# Exploring a minibinder for sorting nexin-24

We start with a helical minibinder of 94 residues, whose three helices lie against a helical patch and neighbouring loops of bovine sorting nexin-24.

Target: MEVYIPSFRYEESDLERGYTVFKIEVLMNGRKHFVEKRYSEFHALHKKLKKCIKTPEIPSKHVRNWVPKVLEQRRQGLETYLQAVILENEELPKLFLDFLNVRHLPSLPKTESYGSFDETESEESSKLSHQPVLLFLRDPYVLPAASDFPNVVIEGVLHGIFYPHLQPR

Starting design: SNAYFDMAMRAYEGLPREEQVMFVKWAIRFSKRMIKMLRKELKYADKDLKDPENSKKDLKDIRENKKMAKEVIERLKVLLKTALRQRKELEAAQ

This is the structural model for those sequences.
Amino acid sequence: MEVYIPSFRYEESDLERGYTVFKIEVLMNGRKHFVEKRYSEFHALHKKLKKCIKTPEIPSKHVRNWVPKVLEQRRQGLETYLQAVILENEELPKLFLDFLNVRHLPSLPKTESYGSFDETESEESSKLSHQPVLLFLRDPYVLPAASDFPNVVIEGVLHGIFYPHLQPR
Amino acid sequence: SNAYFDMAMRAYEGLPREEQVMFVKWAIRFSKRMIKMLRKELKYADKDLKDPENSKKDLKDIRENKKMAKEVIERLKVLLKTALRQRKELEAAQ
Repeated sequence: MEVYIPSFRYEESDLERGYTVFKIEVLMNGRKHFVEKRYSEFHALHKKLKKCIKTPEIPSKHVRNWVPKVLEQRRQGLETYLQAVILENEELPKLFLDFLNVRHLPSLPKTESYGSFDETESEESSKLSHQPVLLFLRDPYVLPAASDFPNVVIEGVLHGIFYPHLQPR
Repeated sequence: SNAYFDMAMRAYEGLPREEQVMFVKWAIRFSKRMIKMLRKELKYADKDLKDPENSKKDLKDIRENKKMAKEVIERLKVLLKTALRQRKELEAAQ
């Protein structure tokens, strides 16, 4: 089993504090599926796992999670956390498998389709792909090559907003 | 004194009109969304500062985060004003 966190998005709320949702990619037995979790759910998992296994460190709770580089560091830290749990444990706890929605994956040659095991269930990202939220996934020190959109202008704006004291290269 | 903004403005001026329109639309939407989100973060930061469970280090981090959020909001307001003016100029040139 391999896990990755390829992306994240911000969920707005009028009544409550907004939050970041991390998209977890799980690869198992030549198939992949996606699970969405917010930081508080990772923290809850960590508190429970500490009671039954030796766990890695989890990324800090109080960070500037609206700064692009800080969010990227959190994404990488949470990815590393999941990968370390898998690497250091021959048998994974049930609560860890439940967190990744793995326990319900069909085995050969049984009935298929539990609704959450297919790549088609992860196709809801198109709304976010048309939003200019790329700032959360980009290294602010690397200017993109111009392709389909004026990325050089956008990168300059993002740097000027978040890192006004750094010099361009 | 904002070298990245100066670089961005020069690059924008060299864009074809269609790309200038796309950038301006993005800049208005981005700045409005970020200001709204950061204002909410400031309200929750004020609540976090009153939480007795936060350590001395947590309180220092929260205060530094608030300071940066306020500075970012001010820069976003400048971006929004500039983008709205540019939209008006692009519309008038049609």

The binder's Y4 sits beside target H159 and P168, while its F5, F23, W26 and F30 cover a hydrophobic stretch from target V153 to I161. Binder helices 2 and 3 gather around target W66 and F162, and helix 2 forms salt bridges with target E12, D14 and R17.

All the structures and binding effects we discuss are computed guesses, presumably reasonable, rather than measurements. Each trial modifies the best design so far, which we call the template, and substitutions always belong to the binder.

## Trial 1

V72W is predicted to be harmful. Valine touches target W66 and F162, and tryptophan adds V67, but binder W26 loses target L158. Perhaps so large a ring disturbs the fit elsewhere.

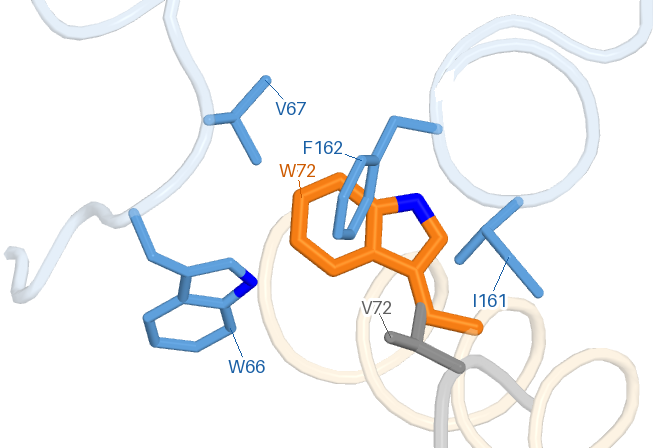
V72W beside target W66, V67 and F162, with the old side chain gray, the new one orange and target residues blue. These views use one predicted model apiece and draw its polar contacts as dashes; the text goes by what most predictions agree on, which may be fewer bonds.

## Trial 2

Y4M, D61Y and N65W together are expected to reduce affinity. The new aromatics reach target H62 and W66, respectively, but methionine gives up tyrosine's contact with target G156 and its hydrogen bond to the Q167 backbone. That loss may outweigh the gains, though we cannot separate the substitutions.

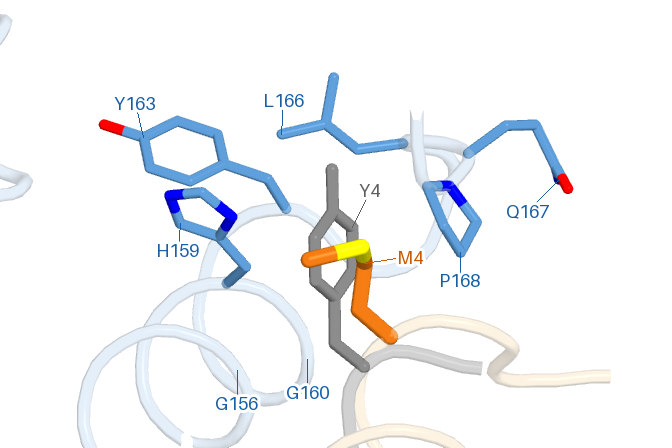
Y4M near target H159, L166, Q167 and P168.

## Trial 3

M7R, M22R, M34Y and V72T are predicted to be harmless, with no gain, so the template stays. The arginines still rest against target P168 and F149, and threonine keeps valine's partners. Tyrosine adds contact with target F136 and W66, including a backbone hydrogen bond to the latter. These sites seem to tolerate some polarity.

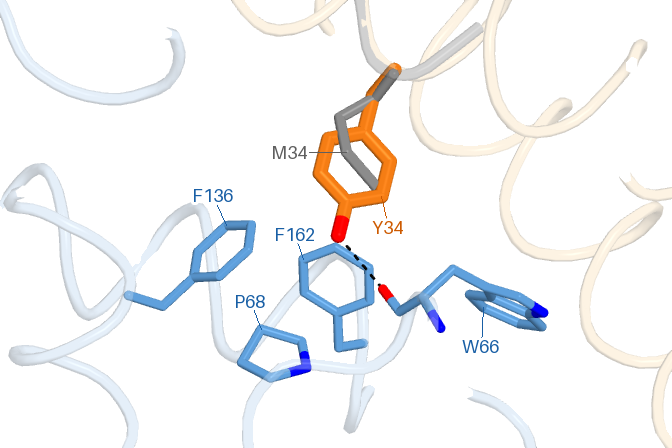
M34Y among target W66, F136 and F162.

## Trial 4

With F5E, E19F and R33V, we expect slightly reduced affinity. Binder F19 spreads across target D148, F149 and P150. However, glutamate abandons the hydrophobic target residues V157 and I161, and valine cannot keep the salt bridge to target E12, plausibly offsetting that gain.

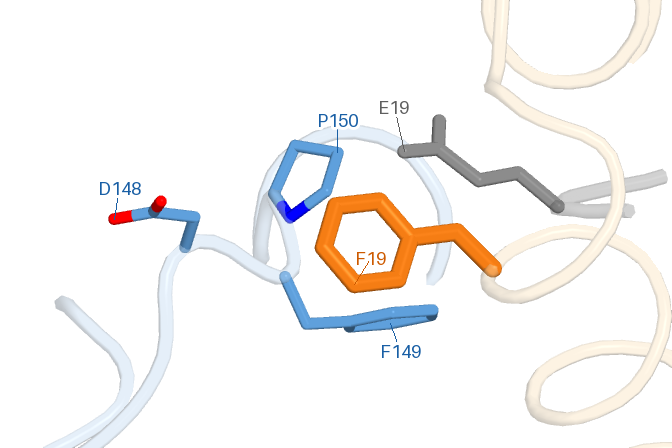
E19F beside target D148, F149 and P150.

## Trial 5

Y4T, W26M and R29E are probably harmful, according to the prediction. The binder shifts: positions 4 and 26 leave their old partners for target F136 and L134, while position 29 still has no consistent partner. The original rings may help hold the binder in register.

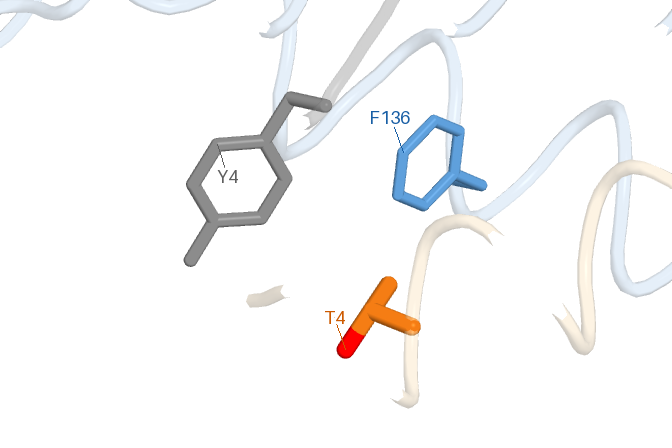
Y4T and target F136, with the old binder overlaid on the new pose.

## Trial 6

V72A is predicted to be harmless but no improvement, and we leave it behind. Alanine only grazes target W66 and I161, where valine sat against W66 and F162. Apparently the interface depends little on valine's bulk.

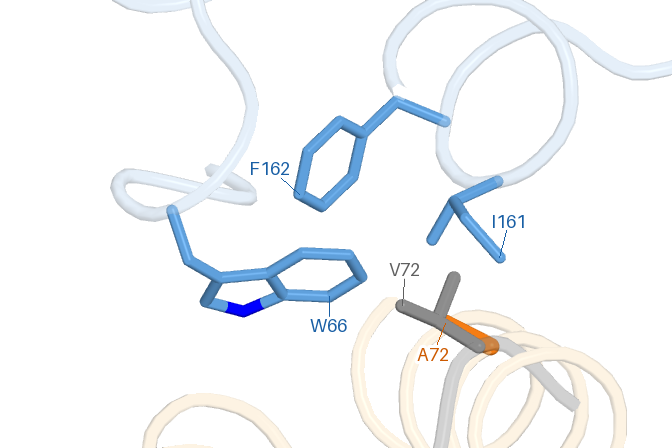
V72A near target W66, I161 and F162.

## Trial 7

W26F, K40G, N65Q and R75Y are expected to reduce affinity greatly. The binder can no longer be placed reliably, so we have no new contacts to interpret. In the template, W26 covers target I154, V157 and L158, while binder K40 and R75 hydrogen-bond to target backbone. Disturbing these could matter, as could putting flexible glycine in a helix.

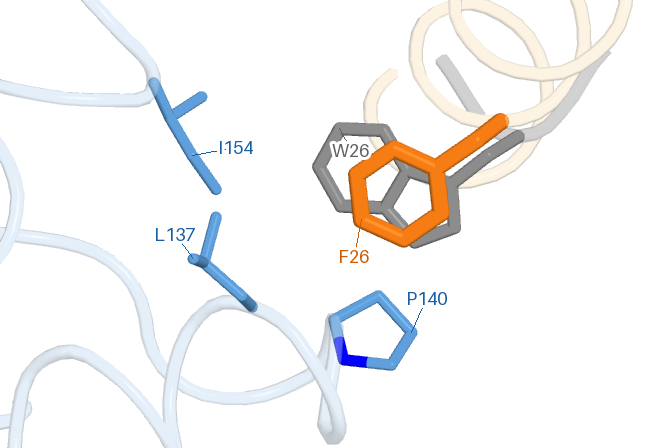
W26F with target L137, P140 and I154, the old binder overlaid on the new pose.

## Trial 8

M22E, M68V and R75I are predicted to be harmful. Glutamate keeps target F149, but valine loses V67, and isoleucine loses both P164 and the hydrogen bond to the I161 backbone. Arginine's reach and hydrogen-bond donors may suit the end of this target helix.

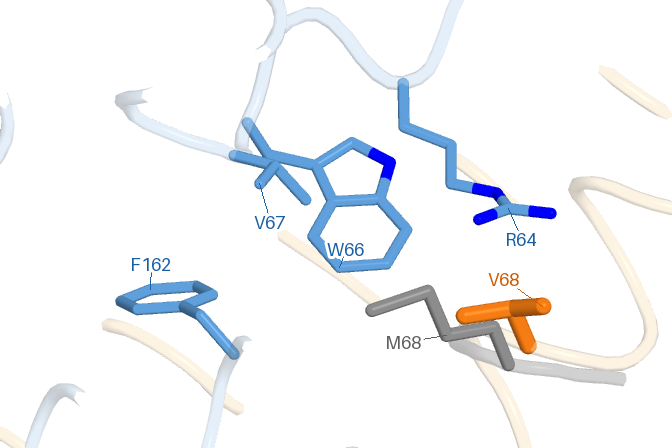
M68V beside target R64, W66 and V67.

## Trial 9

F23W leaves expected affinity about the same, so the template stands. Tryptophan keeps target V153 and I154 and trades V157 for P144 and N151, apparently an even exchange.

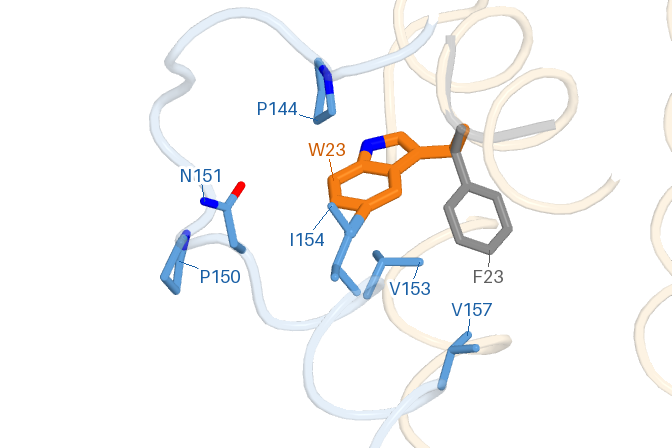
F23W among target P144, N151, V153, I154 and V157.

## Trial 10

For A3V, E41Y and L76Y, the predicted effect is harmful. Binder positions 3 and 76 keep their partners. Y41 still touches target W66 but lacks the charge to pair with R17, which is one plausible cause.

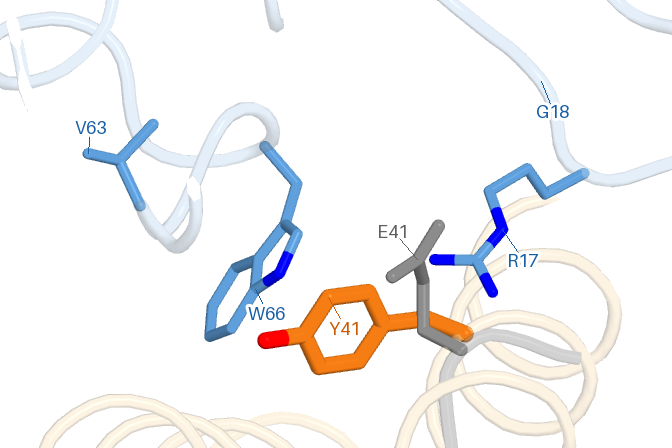
E41Y near target R17 and W66.

## Trial 11

M34Y, now alone, is predicted to be harmless, without displacing the template. It retains target F162, reaches Y141 and hydrogen-bonds to the W66 backbone. Notice that an extra hydrogen bond need not improve a design.

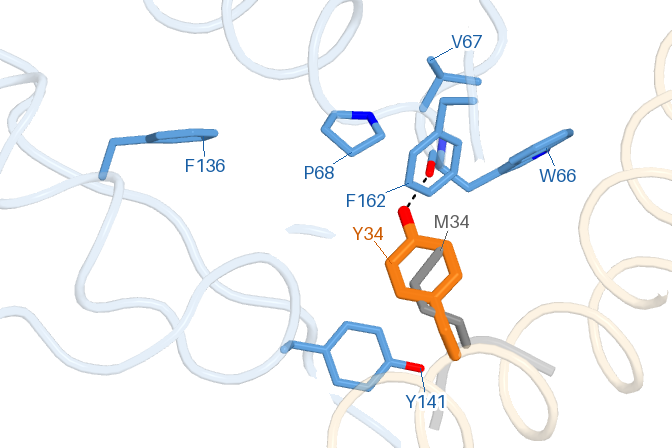
M34Y beside target W66, Y141 and F162.

## Trial 12

V72F is expected to leave affinity essentially unchanged, and valine stays. Phenylalanine adds target V67, while binder M68 loses target W66 and V67, so the ring may simply take over a neighbour's job. Tryptophan reached the same partners, so those alone don't explain why it fared worse.

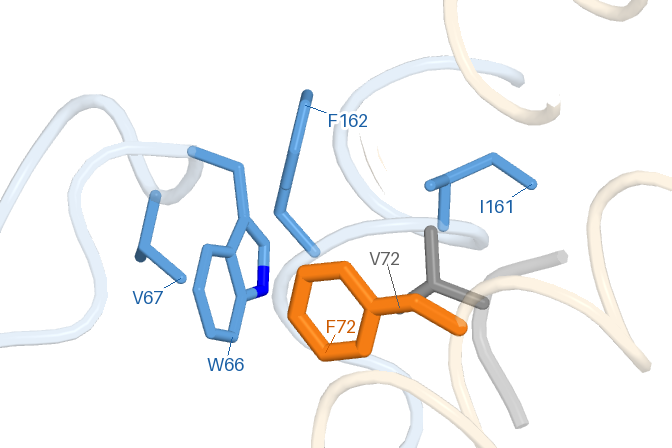
V72F among target W66, V67 and F162.

## Trial 13

Y4H is predicted to be slightly helpful and enters the template. Tyrosine's hydrogen bond to the target Q167 backbone gives way to bonds with the Y163 and L166 backbones. Histidine's compact ring can both donate and accept, which may suit this loop. Elsewhere, binder R33 gains a salt bridge to target D139.

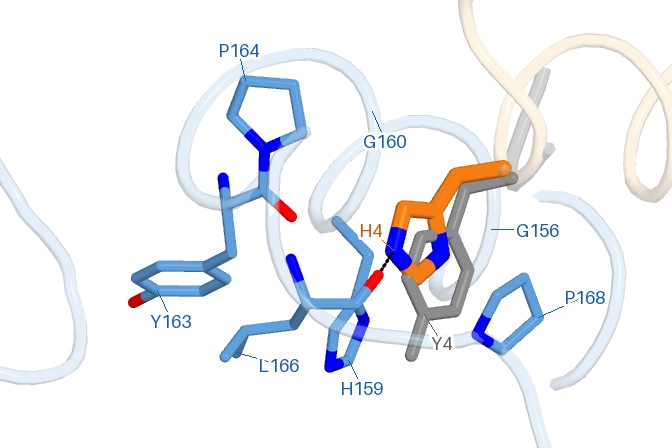
Y4H beside target H159, Y163, P164 and L166.

## Trial 14

M68E, V72A and L76A are expected to enhance affinity, and we carry all three forward. Where methionine merely touched target R64, glutamate forms a salt bridge. Binder A72 keeps target W66, and A76 just brushes target I161. Since V72A alone was neutral earlier, the charge pair is an attractive explanation, although the smaller side chains might also help the helix settle.

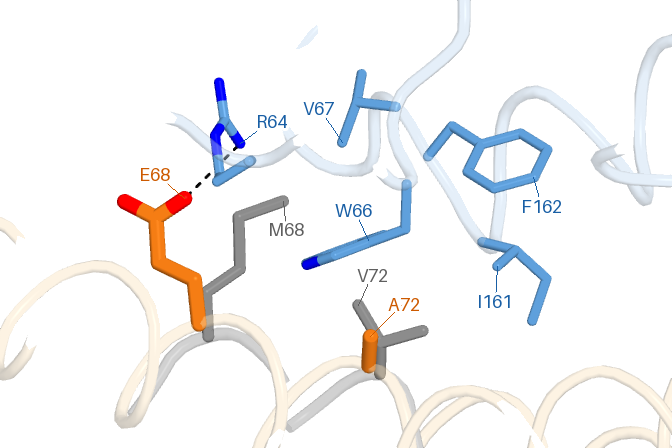
M68E and V72A near target R64, W66 and F162.

## Trial 15

F5Y, W26F, R33L and R75Q are predicted to be very harmful. Tyrosine loses target I161, and phenylalanine loses L158. Leucine gives up the salt bridge to target E12, and glutamine the backbone bonds to G160 and I161. Hydrophobic and polar losses probably add up here.

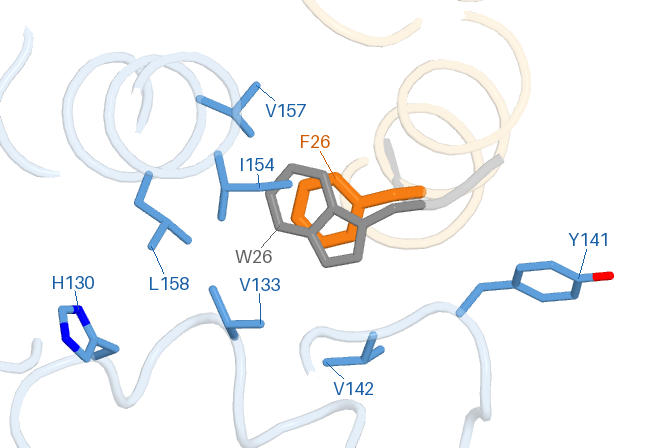
W26F among target V133, I154, V157 and L158.

## Trial 16

We expect H4Y, F30L, E41Q and E53D to reduce affinity. Histidine's backbone bonds disappear, leucine retains only target L158 from a broad hydrophobic patch, and glutamine loses the salt bridge to target R17. Any of these could contribute; binder position 53 has no regular partner either way.

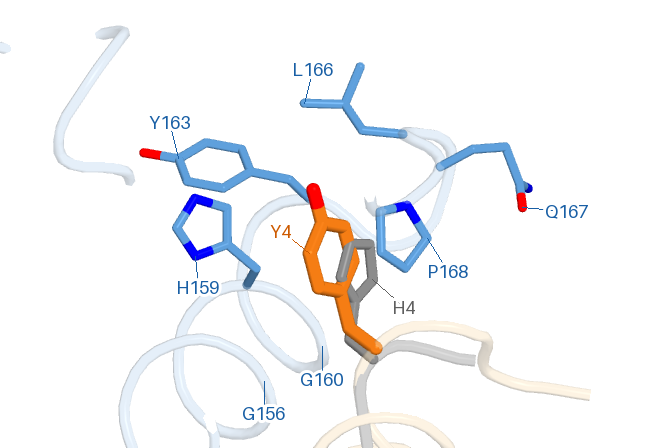
H4Y near target H159, Y163, L166 and Q167.

## Trial 17

A11L, M34F, K66I and K88A are expected to enhance affinity slightly, and all join the template. Phenylalanine extends methionine's contact with target F162 to W66 and I161, perhaps filling this aromatic corner better. Leucine keeps target V152, and binder positions 66 and 88 make no lasting contact. Still, the credit belongs to the group.

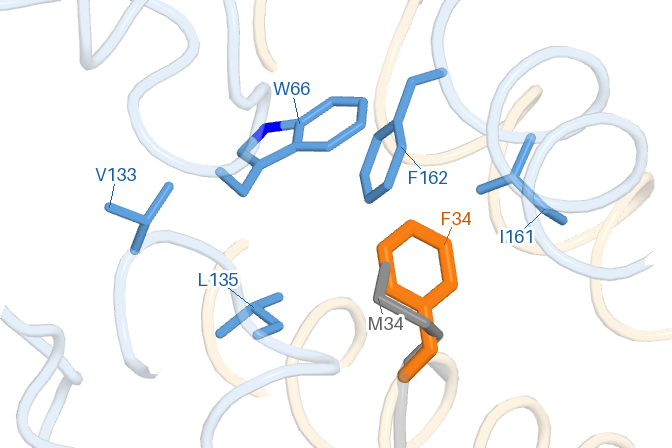
M34F among target W66, I161 and F162.

## Trial 18

H4N is predicted to be slightly harmful, so histidine stays. Asparagine preserves the hydrogen bond to the target L166 backbone, but loses the one to Y163 and the contact with P164. It seems to copy only part of histidine's role.

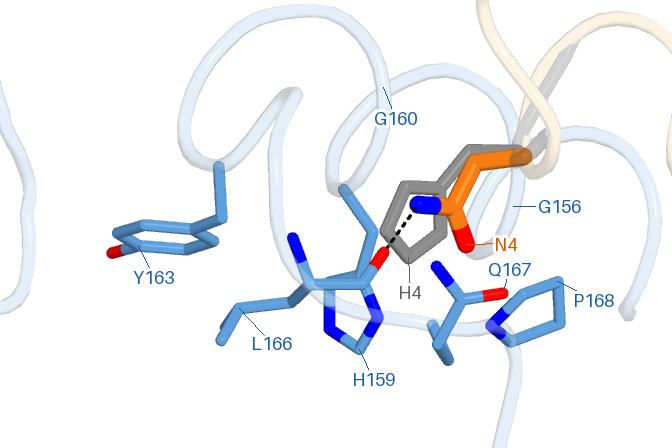
H4N beside target H159, Y163 and L166.

## What this target wants

The best design overall carries Y4H, A11L, M34F, K66I, M68E, V72A, L76A and K88A. It is predicted to be far better than the start, with moderate confidence in its interface.

Final design: SNAHFDMAMRLYEGLPREEQVMFVKWAIRFSKRFIKMLRKELKYADKDLKDPENSKKDLKDIRENIKEAKEAIERAKVLLKTALRQRAELEAAQ

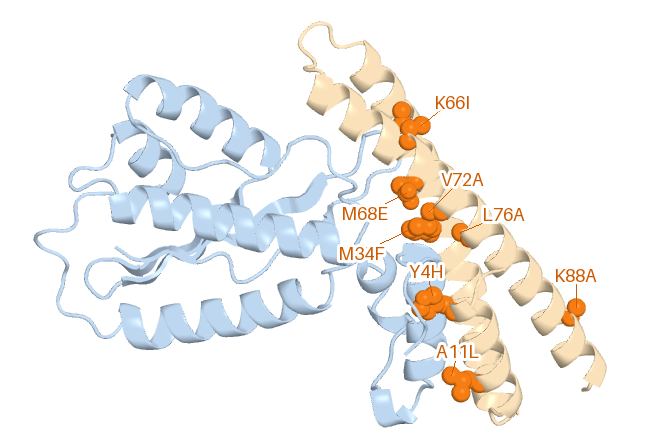
The final complex, with the target pale blue, the binder pale orange and side chains that differ from the start as orange spheres.

The predictions favor a hydrophobic centre, with aromatic binder residues at 5, 23, 26 and 30 along the target helix around V157, and F34 beside target W66 and F162. Around it they favor matched charges: binder R33, E41 and E68 facing target E12, R17 and R64, respectively. Binder H4 and R75 supply hydrogen bonds to target backbone. The modest preference for histidine rests on single substitutions, while the others are inferred from combinations and contacts.

Binder position 72 is forgiving, accepting alanine or phenylalanine, though tryptophan is disfavored. Otherwise, the predictions caution against shrinking W26 or F30, replacing R75, or removing the charges at 33 and 41, since every combination containing such a change fared worse or probably worse.